A glutamine set in a helix, close to an aspartate and a glutamate, marked the site studied here on S-adenosylmethionine decarboxylase proenzyme from an Anaerolineae bacterium. The binder was a nanobody. All structures and effects on binding described here were computed predictions, not measurements.

Target sequence: MIFHHTQSIMGKHAIIDLSGCDSDIMRDRESILERLKQAAQIAKVTVVGHFEHYFSPEGYSAVLVLEESHLSIHTWPEYRYISLDLYSCNLETDFDAVEQFLAQEFKATTVESQLLKRKFSPTPVSAPVSLVQRLMGRRC

Starting nanobody: EVQLQASGGGLVQAGGSLRLSCAASRSIASFSLLGWYRQAPGKQRELVASILSNGKAYYPDSVKGRFAISRDNAENTVYLQMNSLKPEDTAVYYCNTRDSDREHFWGQGTQVTVSS

Modelled complex:
């Protein structure tokens, strides 16, 4: 069996920085989870669970666990800044629609983002590729 | 890799209009998000418009109602129509897209100068 040393893309990971956000919207921390659920629906990913943390006196973090991925948010209202990341092993995930939606929701004046390919390079071994994919347990 | 070429800048009087164009070296149909940014000297680069492949556009409040982004996939071109220009719109304007594990491809900028 011959493995090619081509990279297998396991997923894509969007790293998104929103700056100049509306601090009143950011301080409405109780609404943020619903906005993230809407972003997940736009991304065509499924939320299976979440965890939130409210910082004193302000600031908010959450992680949404998705079917085969995650969406996270961290807010700094004092800097009008939000960091987000969306990892999805579904390559049809609409990362750009999520980026635009969240920029709109928080009224960002600056958006910086990267889309990283998450890859594995198969080691030259005798194991079949289908067995490796099965052992990783991914539905993507 | 995508080559982006922005054009259409120039000198215009306050209240005037300009239309910027950004031509891509390959089909933009595969890019789901295209955008225009601007940067004035000594300031951070800021988003002025973005557009999804379905035509949905976003504008920050500073330009909303005055600027319009559009895309023409047949011509591989993104446009920015700028109306009711103000001196504070003076900046170098850049177009961009996201199409790799790098965050964006950027065109060379085009200078827009709005005189009062």
């Amino acid at each position: 069996m011959i493995f090619h040393h081509t990279q297998s893309i396991m997923g894509k990971h969007a790293i998104i920085d929103l700056s100049g956000c509306d601090s009143d919207i950011m301080r409405d921390r109780e609404s943020i989870l619903e906005r993230l659920k809407q972003a997940a629906q736009i991304a065509k990913v499924t939320v299976v669970g979440h965890f939130e943390h409210y910082f004193s006196p302000e600031g908010y973090s959450a992680v949404l666990v998705l079917e085969e991925s995650h969406l996270s948010i961290h807010t700094w209202p004092e800097y009008r800044y939000i960091s987000l990341d969306l990892y999805s092993c579904n390559l049809e995930t609409d990362f750009d629609a999520v980026e635009q939606f969240l920029a709109q929701e928080f009224k960002a004046t600056t958006v910086e983002s990267q889309l990283l390919k998450r890859k594995f390079s198969p080691t030259p071994v005798s194991a079949p590729v289908s067995l490796v994919q099965r052992l990783m347990g991914r539905r993507c | 890799e995508v080559q982006l070429q922005a054009s259409g800048g120039g000198l215009v009087q306050a209240g005037g209009s300009l239309r910027l164009s950004c031509a891509a070296s390959r089909s933009i149909a595969s890019f789901s998000l295209l955008g225009w940014y601007r940067q004035a000297p000594g300031k951070q680069r800021e988003l002025v418009a973005s557009i999804l492949s379905n035509g949905k556009a976003y504008y920050p409040d500073s330009v909303k109602g005055r600027f319009a982004i559009s895309r023409d996939n047949a011509e591989n071109t993104v446009y920015l129509q700028m109306n009711s220009l103000k001196p504070e719109d003076t900046a170098v304007y850049y177009c961009n897209t996201r199409d790799s594990d790098r965050e964006h491809f950027w065109g060379q900028g085009t200078q827009v100068t709005v005189s009062s």

Numbering runs sequentially along each chain rather than by an antibody scheme, and all replacements were in the binder. At the start, its CDR loops met the target helix bearing D96, E99 and Q100, while framework residues Y37, R45 and L47 hydrogen-bonded to the target strand at T109 to V111. Each round began from the best design so far, called the working design.

Round 1 introduced K to F at position 56, in CDR2, where the lysine had a backbone hydrogen bond with target Q100. The predicted verdict was a large impairment. No reliable pose emerged. A backbone bond does not itself require lysine, so the contacts left this unexplained.

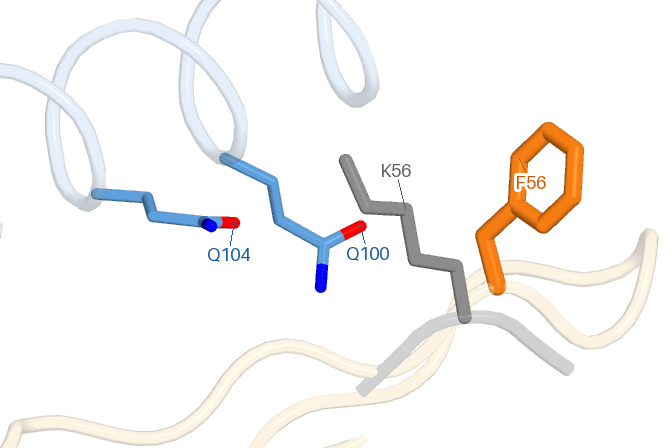
K to F at position 56 near target Q100 and Q104, with the old side chain gray, the new one orange and target residues blue. Only one of the repeated predictions is pictured each time, with dashes for its possible hydrogen bonds; the description keeps to bonds found in a majority of the models.

Round 2 made R to K at position 98, in CDR3, where the arginine formed salt bridges with target D96 and E99. Engagement with the target likely faded sharply, and the binder could not be placed with confidence. Lysine kept the charge, suggesting that arginine's longer reach and broad guanidinium group mattered for spanning these carboxylates.

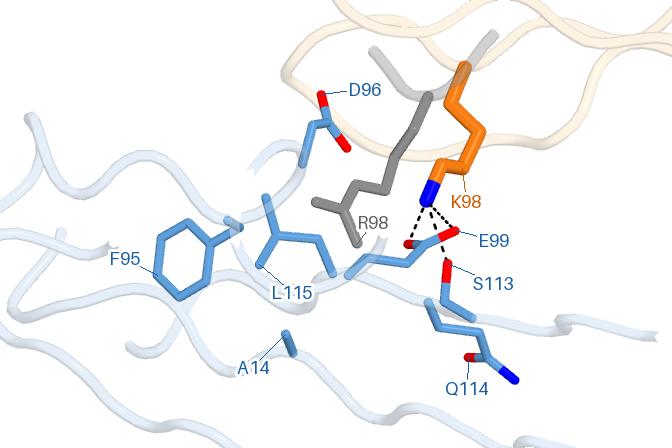
R to K at position 98 near target D96, E99 and S113.

Round 3 combined S to G at positions 32 and 50 with R to K at 98. These serines hydrogen-bonded to target D96 and Q100, respectively. The modelled association deteriorated greatly, leaving no dependable pose. Since lysine at 98 had done this alone, the cost of losing the hydroxyls was unknown.

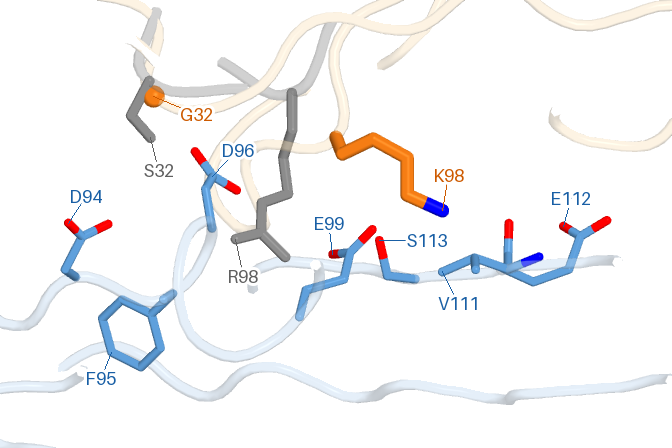
R to K at position 98 and S to G at 32, overlaid on the earlier pose near target D96 and E99.

Round 4 made L to F at position 33, L to N at 52, Y to L at 58 and R to K at 98. The original residues all touched the target helix, between D96 and Q104. The predicted complex appeared far less stable than the working design's. Its geometry was uncertain, and lysine at 98 again obscured the other replacements.

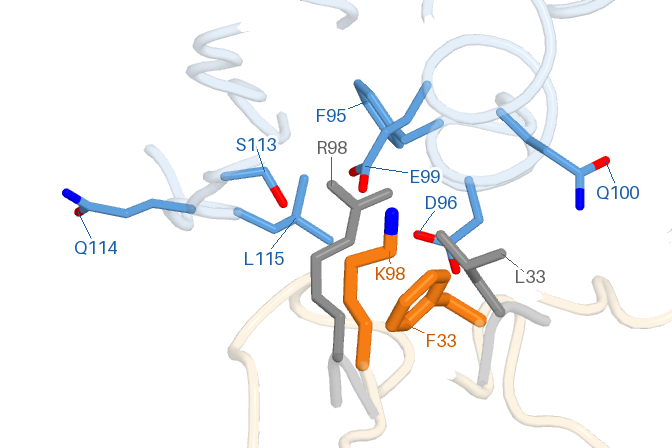
R to K at position 98 and L to F at 33, overlaid on the earlier pose near target D96, E99 and Q100.

Round 5 made S to T at position 32, L to I at 52, K to E at 56 and A to T at 57. Binder S32 and L52 lay against target D96, K56 bonded to Q100, and A57 grazed Q100. Predicted affinity trailed far behind the working design's, with no trustworthy pose. Charge reversal beside an acidic helix was a possible but untested cause.

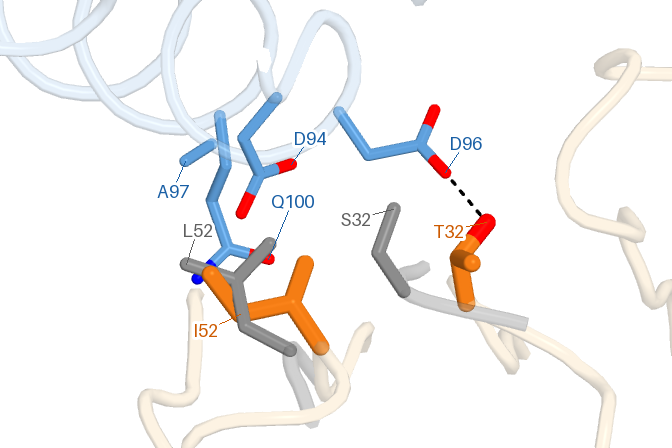
L to I at position 52 and S to T at 32 near target D96, A97 and Q100.

Round 6 introduced L to Y at position 52, Y to E at 58 and R to M at 102. The leucine and tyrosine rested on the target helix, while the arginine only brushed target L115. The computed verdict was severe impairment, without a settled pose. Exchanging a packed ring for a carboxylate may have contributed.

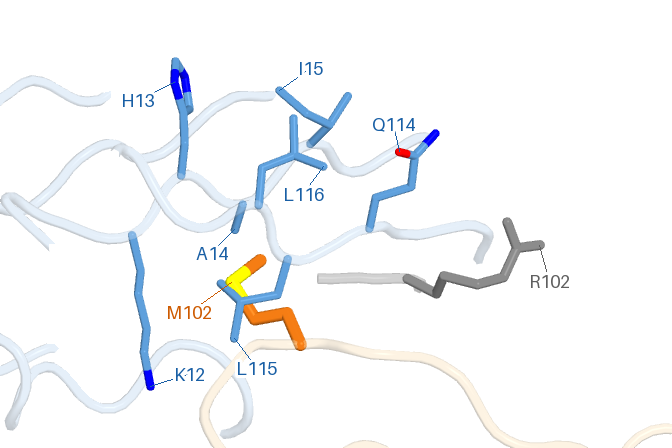
R to M at position 102, overlaid on the earlier pose near target A14, Q114 and L115.

Round 7 made S to Y at position 32, K to T at 56 and D to V at 101. The first two sites bonded to target D96 and Q100, and the aspartate skimmed target L115 to K117. Engagement likely weakened greatly. No credible pose was found; tyrosine may have been too large beside D96.

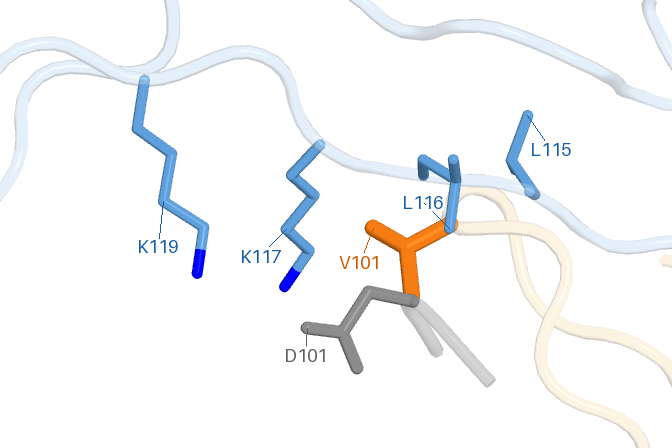
D to V at position 101, overlaid on the earlier pose near target L115, L116 and K117.

Round 8 made S to I at position 32, L to H at 33, L to F at 52 and K to L at 56, all sites touching target D96 or Q100. The predicted association deteriorated markedly, and placement was again uncertain. Added bulk and the lost hydroxyl were both plausible causes.

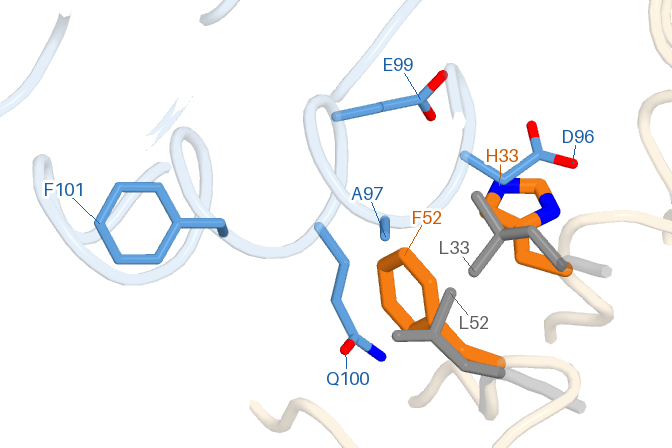
L to F at position 52 and L to H at 33, overlaid on the earlier pose near target D96, A97 and Q100.

Round 9 made R to W at position 102, the CDR3 site that only brushed target L115. The modelled complex appeared far more stable than the working design's. The tryptophan packed against target A14, I16 and S113 to L115 on the strands and F95, D96 and E99 on the helix, and hydrogen-bonded to D96. Its indole probably suited this partly hydrophobic recess by offering a broad nonpolar face together with a hydrogen-bond donor. This variant became the working design.

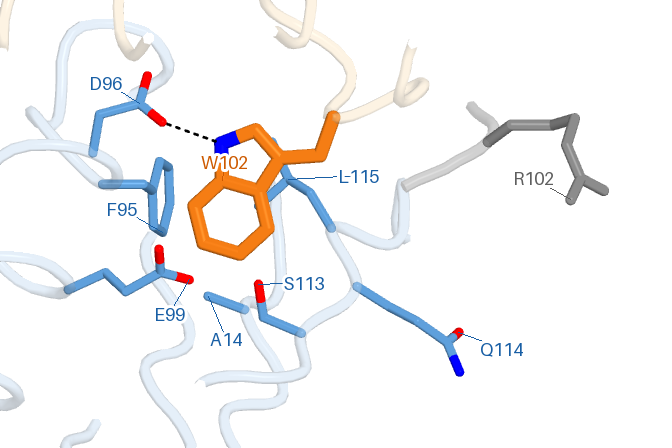
R to W at position 102, with the old binder overlaid on the new pose, near target A14, F95, D96 and L115.

Round 10 made S to P at position 32, L to Y at 33 and Y to I at 58. The first two contacted target D96, while binder Y58 lay across Q100, A103 and Q104 and bonded to the backbone of A103 and A108. Predicted affinity trailed the working design's. Proline kept contact with D96 but lost the hydrogen bond, the new tyrosine hardly reached the target, and isoleucine only packed against Q100 and Q104. The lost hydrogen bonds probably contributed.

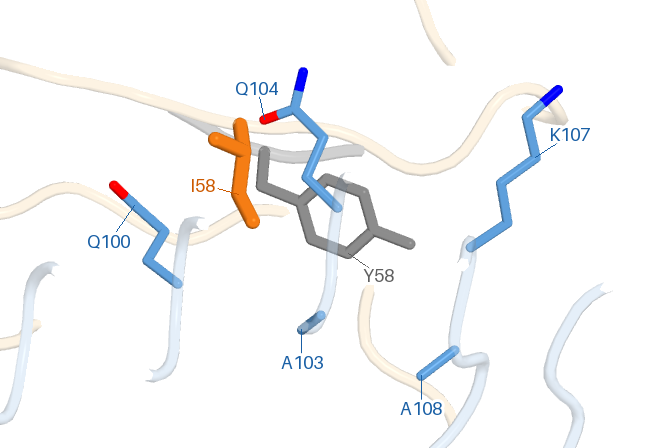
Y to I at position 58 near target Q100, A103, Q104 and A108.

Round 11 introduced S to A at position 50, I to R at 51, L to Y at 52 and R to Q at 98. The CDR2 residues touched target Q100, I51 only faintly, while R98 paired with D96 and E99 and now also bonded to S113. The predicted verdict was a large impairment, with no reliable pose. Losing the arginine was a likely cause, though it was not isolated here.

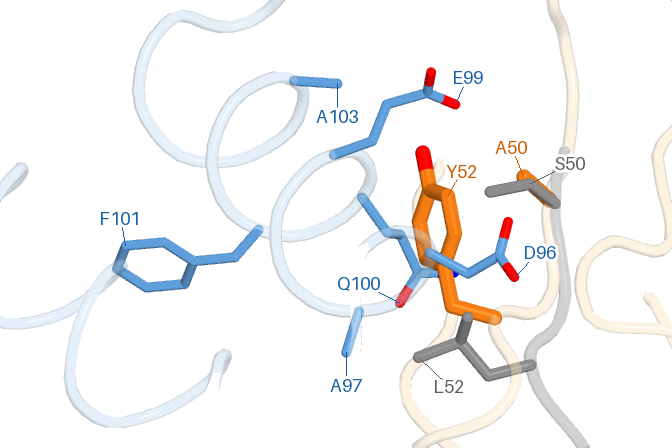
L to Y at position 52 and S to A at 50, overlaid on the earlier pose near target D96, A97 and Q100.

Round 12 made S to D at position 50, A to S at 57 and D to F at 101. Binder S50 bonded to target Q100, A57 grazed the helix, and D101 now formed salt bridges with target K12 and K117. Engagement likely remained steady. The new aspartate still bonded to Q100, and phenylalanine packed against the lysines, perhaps offsetting the lost charge pairing. Binder S100 gained a backbone bond with target K12, while binder D61 lost contact with target K107. The replacements were not kept.

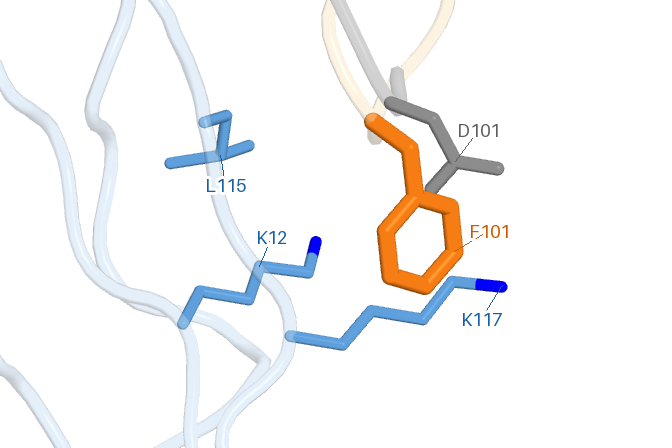
D to F at position 101 near target K12, L115 and K117.

Round 13 made A to S at position 29, S to T at 32, L to I at 52 and K to S at 56. Position 29 had no steady contact, and the others met target D96, A97 or Q100. The predicted association improved. Threonine kept the bond to D96 and isoleucine preserved the packing. Binder S56 added a side-chain hydrogen bond to Q100, although S50 lost its bonds there. A short hydroxyl may have suited the glutamine amide, but no single replacement could be credited. All were carried forward.

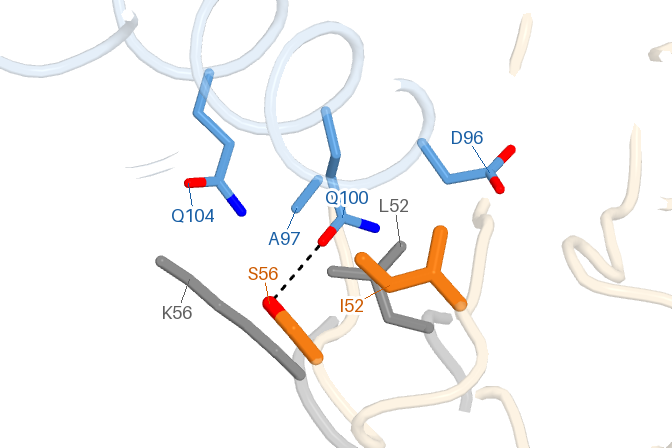
L to I at position 52 and K to S at 56 near target D96, A97 and Q100.

Round 14 made E to R at position 103, a CDR3 site without steady target contact. The modelled complex appeared about as stable as the working design's. The arginine also stayed clear of the target, probably explaining why charge reversal mattered little. It was not retained.

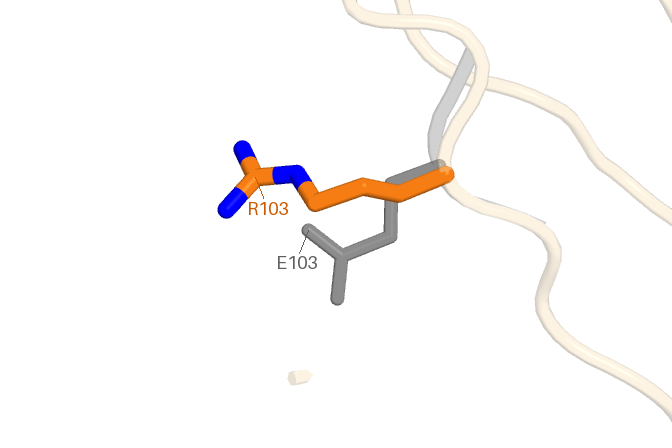
E to R at position 103, with no target residue close enough to be drawn.

Round 15 made I to L at position 28, A to T at 57 and H to N at 104. Only the alanine touched the target, lightly, at Q100 and Q104. Predicted affinity exceeded the working design's. The new residues added no contacts, but binder Y37 and S50 regained hydrogen bonds to the target V111 backbone and Q100, respectively. Any benefit was therefore probably indirect, and all three were kept.

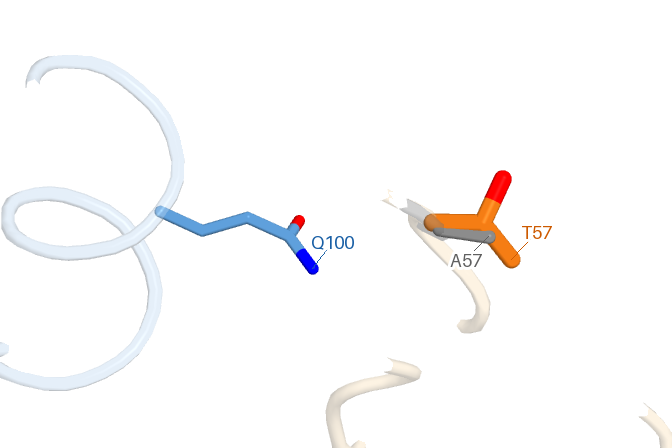
A to T at position 57 near target Q100.

Round 16 introduced I to N at position 52, N to R at 54, T to W at 57 and R to L at 98. Binder I52 packed on the helix, N54 and T57 grazed it, and R98 paired with target D96 and E99. The computed verdict was severe impairment. The binder shifted to another pose, with its N52 bonded to target Q38 and its R54 paired with target D28. Leucine at 98 had no steady contact, consistent with the loss of an anchor.

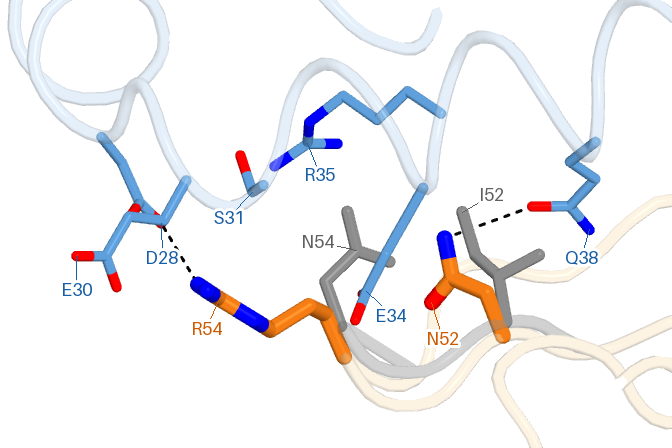
I to N at position 52 and N to R at 54, with the old binder overlaid on the new pose, near target D28, S31 and Q38.

Round 17 made S to R at position 50, I to V at 52, S to G at 56 and Y to R at 58, all sites contacting target Q100. Engagement likely faded sharply. Binder R50 and D101 gained salt bridges with target E99 and K12, respectively, and R58 kept most of the tyrosine's contacts. However, V52 no longer reached A97, G56 kept only the backbone bond, and the framework lost its bonds to target T109 to V111. These losses probably outweighed the new charge pairs.

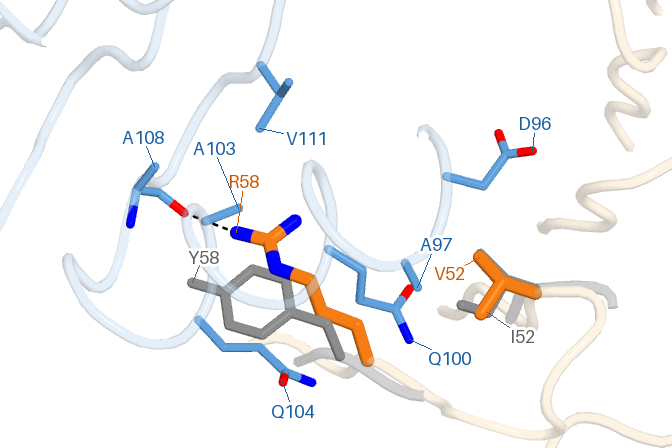
Y to R at position 58 and I to V at 52 near target A97, Q100, A103 and A108.

The best design overall came from round 15 and also carried the replacements of rounds 9 and 13. It was predicted to bind far better than the starting nanobody, with a confidently modelled interface.

Final nanobody: EVQLQASGGGLVQAGGSLRLSCAASRSLSSFTLLGWYRQAPGKQRELVASIISNGSTYYPDSVKGRFAISRDNAENTVYLQMNSLKPEDTAVYYCNTRDSDWENFWGQGTQVTVSS

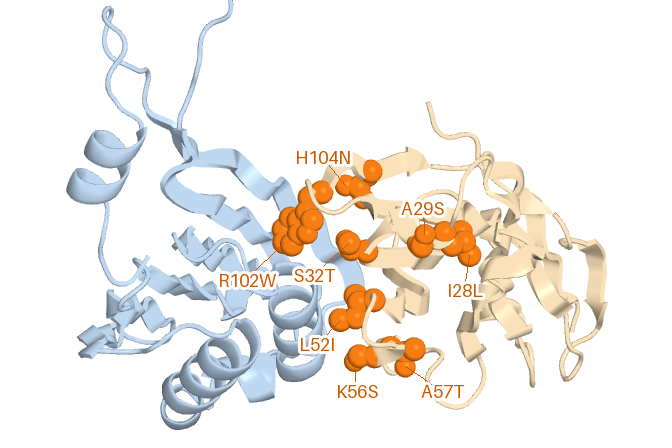
The final complex, with the target pale blue, the binder pale orange and side chains differing from the start as orange spheres.

The predictions favored tryptophan at binder position 102, between the target's helix and strands, and arginine at 98, spanning target D96 and E99. Along the helix they favored small hydroxyl side chains at 32, 50 and 56 for bonding to D96 and Q100, a branched aliphatic residue at 52, and tyrosine at 58. The framework bonds to target T109 to V111 appeared worth preserving. Binder D61 and D101 paired with target K107 and K117, although one variant tolerated phenylalanine at 101 and aspartate at 50. The predictions argued most directly against replacing R98, even with lysine, and against phenylalanine at 56. Aromatic residues at 52 and replacements of Y58 occurred only in poorer variants, but always alongside other changes.